Minibinder variants against a Rhodospirillales short-chain dehydrogenase/reductase

The target is a short-chain dehydrogenase/reductase (SDR) from Rhodospirillales, possibly one domain of the full protein.

Target sequence: MRAVVIGASAGLGLALAEELARRGDRLLLVARDGRDLDASARDLSLRYGTEVDWLAADLGLEDASGLAQAMVGRLGGIDAAFLVAGLGDDADDGAMAESLLRRLAAVNFTGPVAVINALLPDLLRSSPEAHLIGIGSVAAIRGRSRNMVYGAAKRGLEFYFEALRHRLSGTGCSVQFYRVGFMDTTMLGNRTAGLLVASPASIARKIVARLGKRRGMAYLPRWWGLIALGLRLLPWALYRRLKI

Starting minibinder, 65 residues: MSKEERKGYEFARKFLIKLVKKYAKYSGKSKDPKYQEFLGKMKKAKTEKTLKTLFYKAVRYLFEQ

Predicted structure:
């Protein structure tokens, strides 16, 4: 399988790249810093004996058509795209400088959407099947006074992937979107802080094991679905009192 | 269910129980017998499906009072 991992320099993106390399897939790693990508690509190629290439790109700045053409050219076609890139900031609480606000929206939403849109023709040419995987966040469950622009962008990305899944239904291209919880649960009042933080490796294994399966929209880890249910159904009179 | 998944489920169950208790307190229903029945069932719930159903019923009951 010829796969691009966008946001591959660290965390879940790097864990996905490793899982795909272990399968023997041909990879293109995409992120901002080429030095980290070069090191990772060499390491994965040596450890798993597969072709791993890299491309430095900034989704907030790039021409989406040019970037998509470069990705497809480097791989010699494309069978899967994993959209993992994300950018957050501690100042994302309604007082953020306009330039940083615009950058968060570009990196987390408009850039990714533009790149996916440009890749669609090549994904639809894949045989026997293609895969498009998006990564959201539990920060997007319900609006709160933190991660305001980030959460809005990831919510928008979730909507876009749901629309893609509908549009590509009946094609050879499966669409899946995972809302991932890496957050420390202490903000939810858990005295056992840090015990429930999911490892990037465990999440990556589940995503790869589920490629092309029927479930298109899910929480990882799965139990975040219960947290999401509680937070979304809470009446405003109670929600406004949560310090999250 | 793995040990990791079971721990996560138990955390999420306790979180939902905490929310139902807060809602009962806010609405003055902490001693309501039907609420206490839902709470007791949530404390013993073993599956996501059962827990979701109980949470919905408890919230609707408390909201509609």
């Amino acid at each position: 399988m010829r796969a691009v991992v966008i946001g591959a320099s660290a965390g879940l993106g790097l864990a996905l790249a490793e899982e795909l390399a272990r399968r023997g897939d041909r990879l293109l790693l995409v992120a901002r810093d080429g030095r980290d990508l070069d090191a990772s690509a060499r390491d994965l190629s040596l450890r798993y004996g597969t072709e791993v290439d890299w491309l430095a790109a900034d989704l907030g700045l790039e021409d989406a058509s040019g970037l998509a053409q470069a990705m497809v050219g480097r791989l010699g076609g494309i069978d899967a795209a994993f959209l993992v890139a994300g950018l957050g900031d501690d100042a994302d609480d309604g007082a953020m400088a306009e330039s940083l606000l615009r950058r968060l929206a570009a990196v987390n939403f408009t850039g990714p959407v533009a790149v996916i849109n440009a890749l669609l023709p090549d994904l639809l040419r894949s045989s026997p099947e293609a895969h498009l995987i998006g990564i959201g966040s539990v920060a997007a469950i319900r609006g709160r006074s933190r991660n305001m622009v980030y959460g809005a962008a990831k919510r928008g990305l979730e909507f876009y992937f749901e629309a893609l899944r509908h549009r590509l239904s009946g094609t050879g291209c499966s669409v899946q979107f995972y809302r991932v919880g890496f957050m420390d649960t202490t903000m939810l009042g858990n005295r056992t802080a840090g015990l429930l933080v999911a490892s990037p490796a465990s999440i990556a294994r589940k995503i790869v094991a589920r490629l092309g399966k029927r479930r298109g929209m899910a929480y990882l880890p799965r139990w975040w679905g219960l947290i999401a249910l509680g937070l979304r159904l809470l009446p405003w009179a109670l929600y406004r009192r949560l310090k999250i | 269910m793995s040990k990791e998944e079971r721990k996560g489920y138990e955390f999420a169950r306790k979180f939902l129980i905490k929310l139902v208790k807060k809602y009962a307190k806010y609405s003055g229903k902490s001693k309501d017998p039907k609420y206490q029945e839902f709470l007791g069932k949530m404390k013993k719930a073993k599956t996501e499906k059962t827990l979701k159903t109980l949470f919905y019923k408890a919230v609707r009951y408390l909201f509609e009072q």

The site is mostly helical and includes target residues L195, L196 and much of the stretch from R222 to L242. The binder faces it with helices 1 and 3. All structures and effects on binding here come from computation, not measurement. Each variant is made from the best design so far, called the reference, and compared with it.

1. A12W with Y56F is predicted to weaken binding greatly. In the starting design, binder A12 on helix 1 sits against target L226 and I227, while Y56 on helix 3 only grazes target L233. The variant cannot be placed reliably on the target. Tryptophan may be too large for the alanine's space, though the two replacements are not separated.

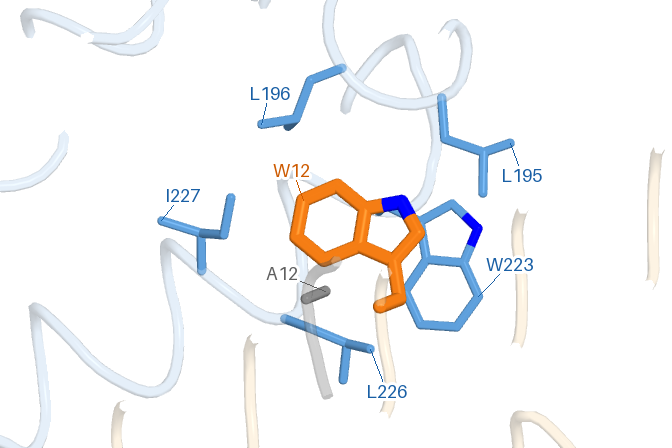
Binder A12W beside target W223, L226 and I227, with the old side chain gray, the new one orange and target residues blue. These views use one predicted model apiece and draw its polar contacts as dashes; the text counts only contacts that most of the models share.

2. L16E with Y56A is expected to hurt badly. Binder L16 on helix 1 normally touches target L226, and Y56 lies at the edge of the interface. No dependable pose emerges. The cost of placing a charge against leucine is a plausible cause.

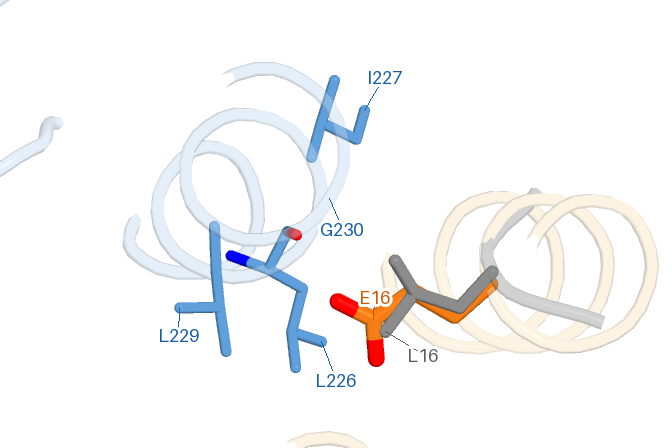
Binder L16E near target L226, I227, L229 and G230.

3. For G8L with E48Q, the prediction is much weaker binding. Binder G8 on helix 1 just reaches target L196 and W223, while E48 on helix 3 forms a salt bridge with target R222 and touches L226. The new arrangement is uncertain. Leucine may crowd the space glycine leaves open, and glutamine lacks the charge for a salt bridge.

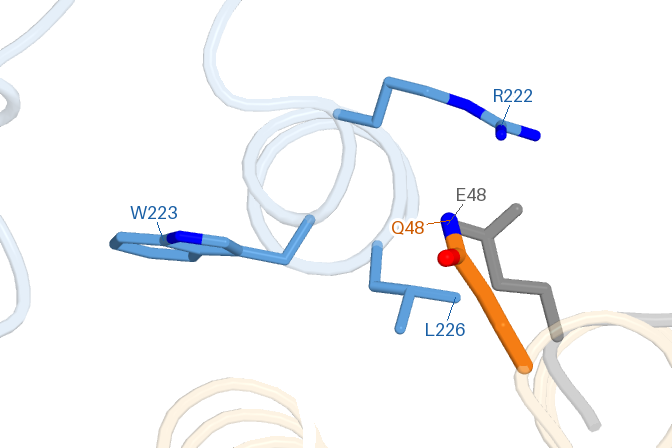
Binder E48Q with target R222, W223 and L226.

4. F11E with K52W is predicted to weaken binding sharply. Binder F11 on helix 1 spreads across a target patch including L188, L196, W223 and I227, and K52 on helix 3 lies along target L226 and L229. There is no trustworthy pose to inspect, but glutamate seems a poor substitute for a ring in such nonpolar surroundings.

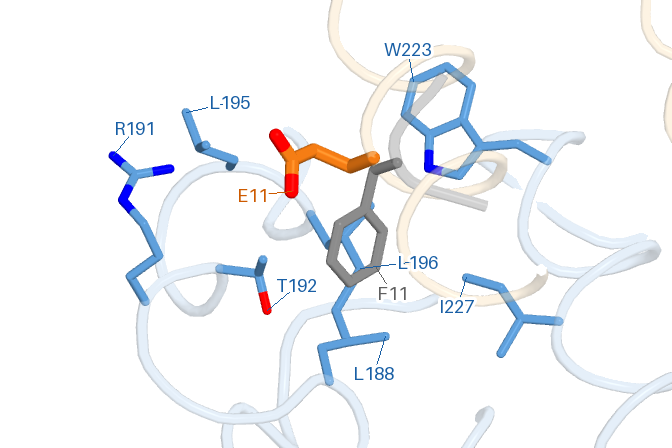
Binder F11E among target L188, L196, W223 and I227.

5. K22M with Y26H, both on helix 1, is expected to help. Binder K22 only brushes target L238 and L242, whereas M22 settles against both. H26 keeps the tyrosine's contact with target L238 but loses A237, and binder F11 loses target N190. Methionine's flexible, nonpolar chain plausibly suits the leucines, although either replacement could contribute. Both are carried into the new reference.

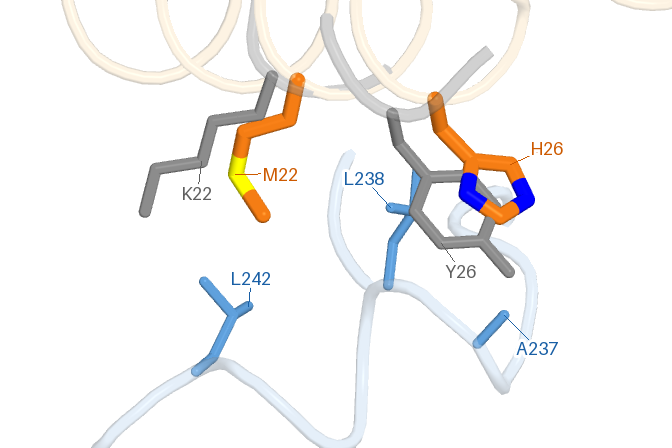
Binder K22M and Y26H with target A237, L238 and L242.

6. K7A with Y23W is predicted to strengthen binding. On binder helix 1, position 7 stays marginal to target L196. W23 retains the tyrosine's contacts with target P235 and L238 and adds the loop residue L234, suggesting that the larger ring covers this nonpolar patch better. The variant, with both replacements, becomes the reference.

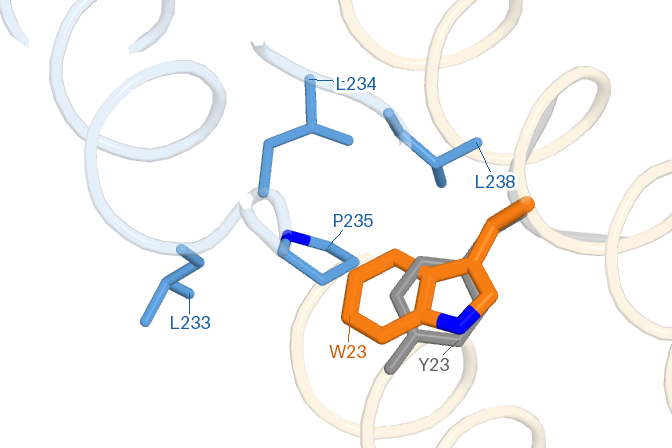
Binder Y23W beside target L233, L234, P235 and L238.

7. A12K with E48N brings a large predicted weakening. The reference has binder A12 against target L226 and I227 and binder E48 paired with target R222, but the variant has no reliable placement. Lysine probably brings too much length and charge to a tight nonpolar spot, and asparagine cannot keep the salt bridge.

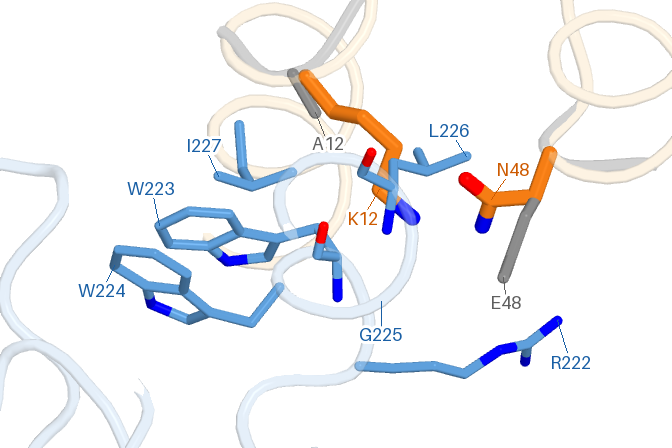
Binder A12K and E48N laid onto the reference pose, near target R222, W223, L226 and I227.

8. W23D with E48V is expected to hurt. Binder D23 keeps target L238 but gives up L234 and P235, and V48 keeps target L226 but loses R222. New contacts from binder V59 to target L233 and from binder F63 to target P235 apparently do not make up for the missing ring and salt bridge.

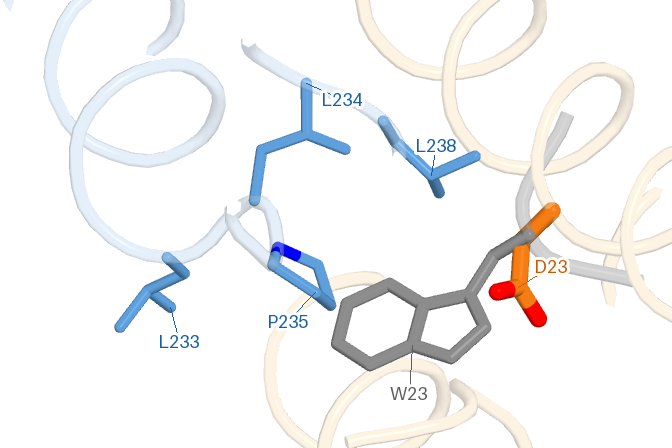
Binder W23D with target L233, L234, P235 and L238.

9. With K52F and F55W on helix 3, binding is predicted to weaken greatly. Binder position 52 keeps target L229 but trades L226 for L233. Position 55 keeps target G230 and L233 but loses L229, and binder L51 also leaves target L226. The bulkier rings may push this helix out of its fit around L226.

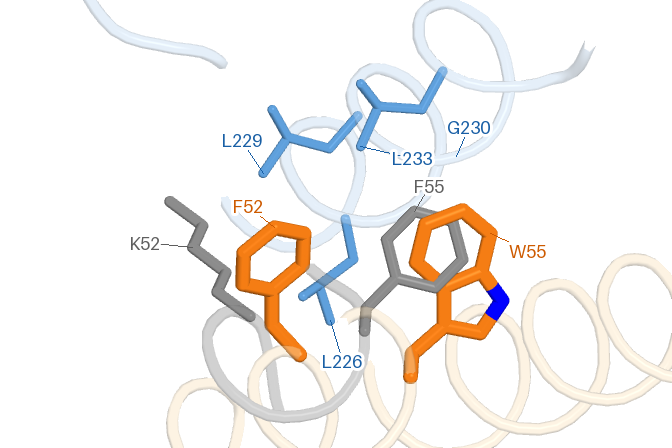
Binder K52F and F55W near target L226, L229, G230 and L233.

10. A12S with Y56L is predicted to leave binding about unchanged. Binder S12 keeps target L226, loses I227 and forms a hydrogen bond to the W223 backbone. Binder Y56 touches target L229 and L233 in the current reference, while L56 reaches only L229. Binder K52 and F55 lose target L226 and L233, respectively. Serine seems small enough to fit, and its hydrogen bond may offset the lost packing. The reference stays.

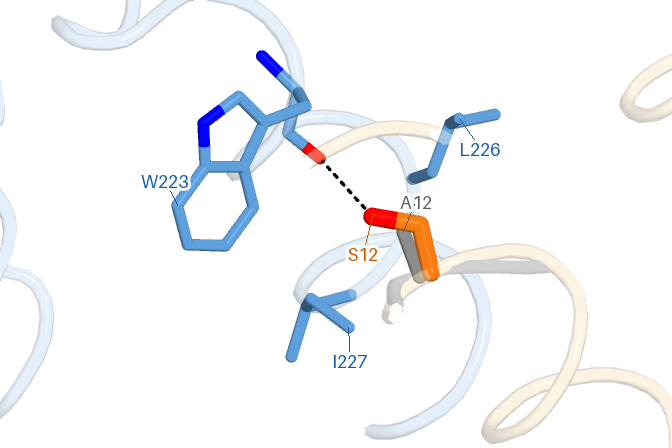
Binder A12S beside target W223, L226 and I227.

11. F11V with E48L is predicted to weaken binding. Binder V11 keeps target L196 and picks up T185, but loses the ring's contacts with W223 and I227. Binder L48 touches target R222, W223 and L226 without a salt bridge. Elsewhere, binder Y9 loses target L226 and binder F55 loses target L233. Valine may be too short here, though the lost charge pair could also matter.

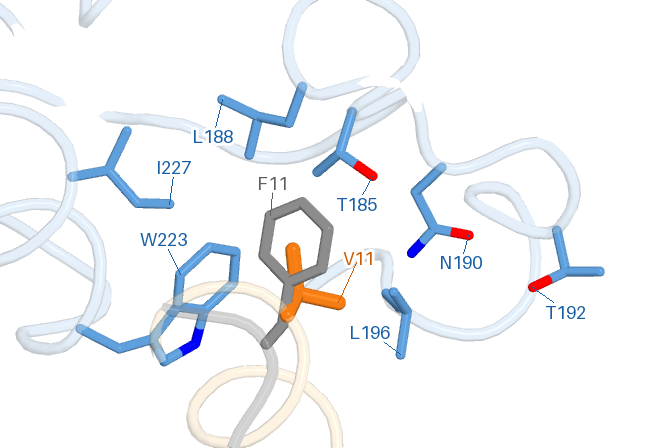
Binder F11V among target T185, L196, W223 and I227.

12. Y9I with F15H is expected to hurt severely. On the reference's helix 1, Y9 rests on target L226 and F15 on target I227 and L231. The variant's pose is too uncertain to read. A smaller, more polar histidine may suit that aliphatic surface poorly, and isoleucine may not match the tyrosine's reach.

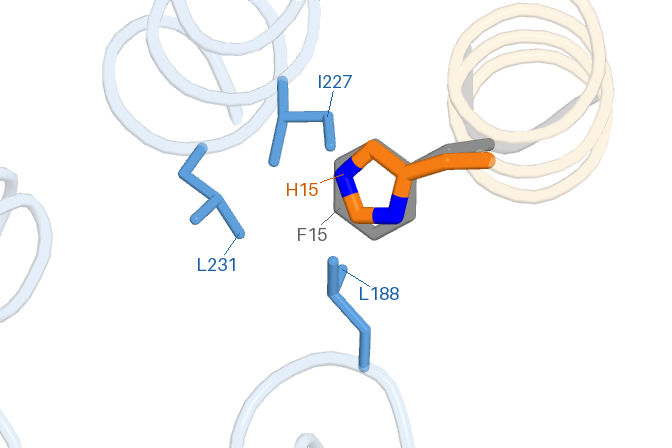
Binder F15H with target L188, I227 and L231.

13. For L16D with L19R, far weaker binding is predicted. Binder L16 meets target L226 in the reference, and L19, a turn along helix 1, meets target G230, L234 and L242. No credible pose results. Both replacements put charge on the binder's nonpolar face, where shedding water is likely to be costly.

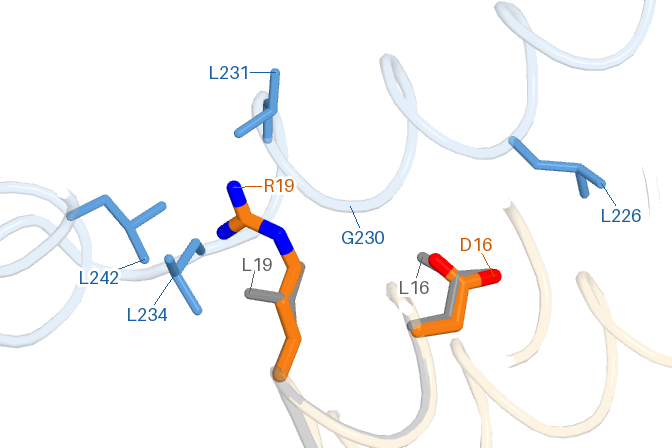
Binder L16D and L19R laid onto the reference pose, near target L226, G230, L234 and L242.

14. L19F with Y56H is expected to hurt. Binder F19 keeps the leucine's contacts and adds target L231, while H56 keeps target L229 but loses L233. Nearby, binder M22 gains contact with target L238 relative to the current reference, and binder W23 loses target L234. These mixed changes do not clearly explain the outcome.

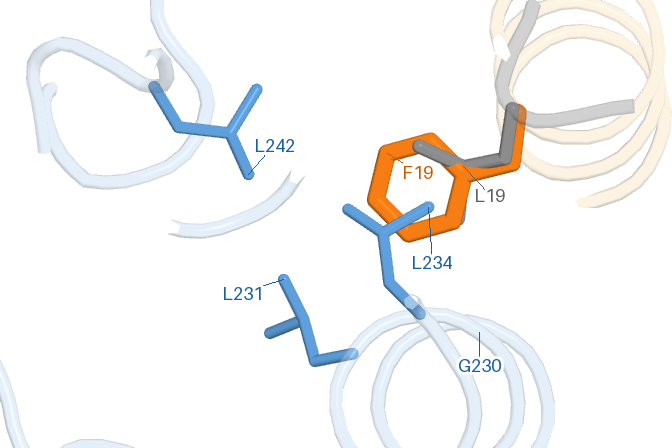
Binder L19F beside target G230, L231, L234 and L242.

15. E48Y with K52E is predicted to strengthen binding. Binder Y48 gives up the salt bridge but still lies against target R222 and L226, and adds W223. E52 touches target L226 and L229 as the lysine did. The salt bridge from binder E5 to target K206 also disappears. An aromatic ring beside arginine and tryptophan may outweigh the lost charge pairs, but its effect is not isolated from that of K52E. Both replacements enter the reference.

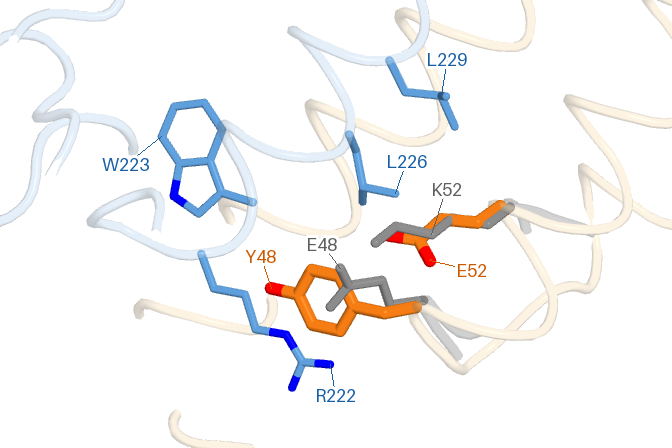
Binder E48Y and K52E with target R222, W223, L226 and L229.

16. F11L with A12L is expected to hurt greatly. In the reference, binder F11 and A12 both touch target W223 and I227, with F11 also on L196 and A12 on L226. The variant cannot be positioned with confidence. Since both replacements are nonpolar, shape is the likely problem: too much bulk at 12, a missing ring at 11, or both.

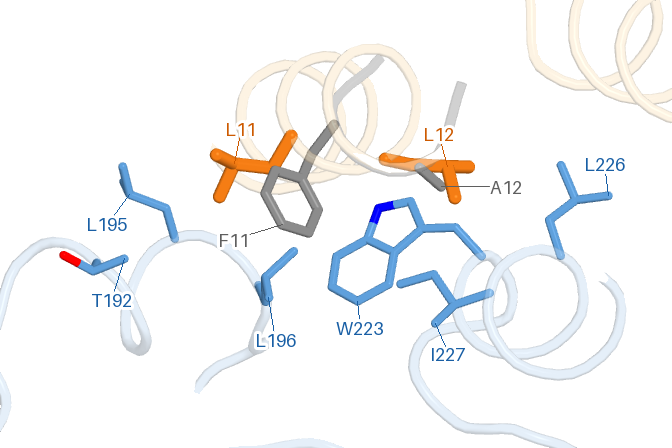
Binder F11L and A12L near target L196, W223, L226 and I227.

The best design is variant 15, which carries K7A, K22M, Y23W, Y26H, E48Y and K52E. It is predicted to bind far more strongly than the start, and its interface is modelled with confidence.

Final sequence: MSKEERAGYEFARKFLIKLVKMWAKHSGKSKDPKYQEFLGKMKKAKTYKTLETLFYKAVRYLFEQ

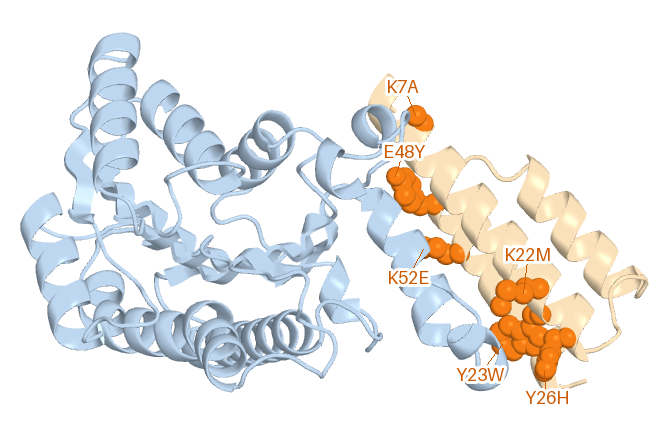
The whole final complex, with the target pale blue, the binder pale orange and side chains that differ from the start as orange spheres.

The predictions favor a closely fitted, largely nonpolar binder face, although paired replacements make each position's preference an inference. On helix 1, they favor phenylalanines at 11 and 15 around target I227, a small residue at 12, and tyrosine at 9 with leucine at 16 against target L226. Further along, binder L19, M22 and W23 cover the target patch formed by L234, P235, L238 and L242. On helix 3, they favor Y48 beside target R222 and W223, together with E52, while binder L51 and F55 cover target L226, L229, G230 and L233. Binder position 56 tolerates leucine alongside S12, and neither starting salt bridge appears essential. The predictions argue against bulk at binder positions 8 and 12, smaller side chains at 11 and 15, aromatic rings at 52, larger side chains at 19 and 55, and charge at 11, 12, 16, 19 or 23.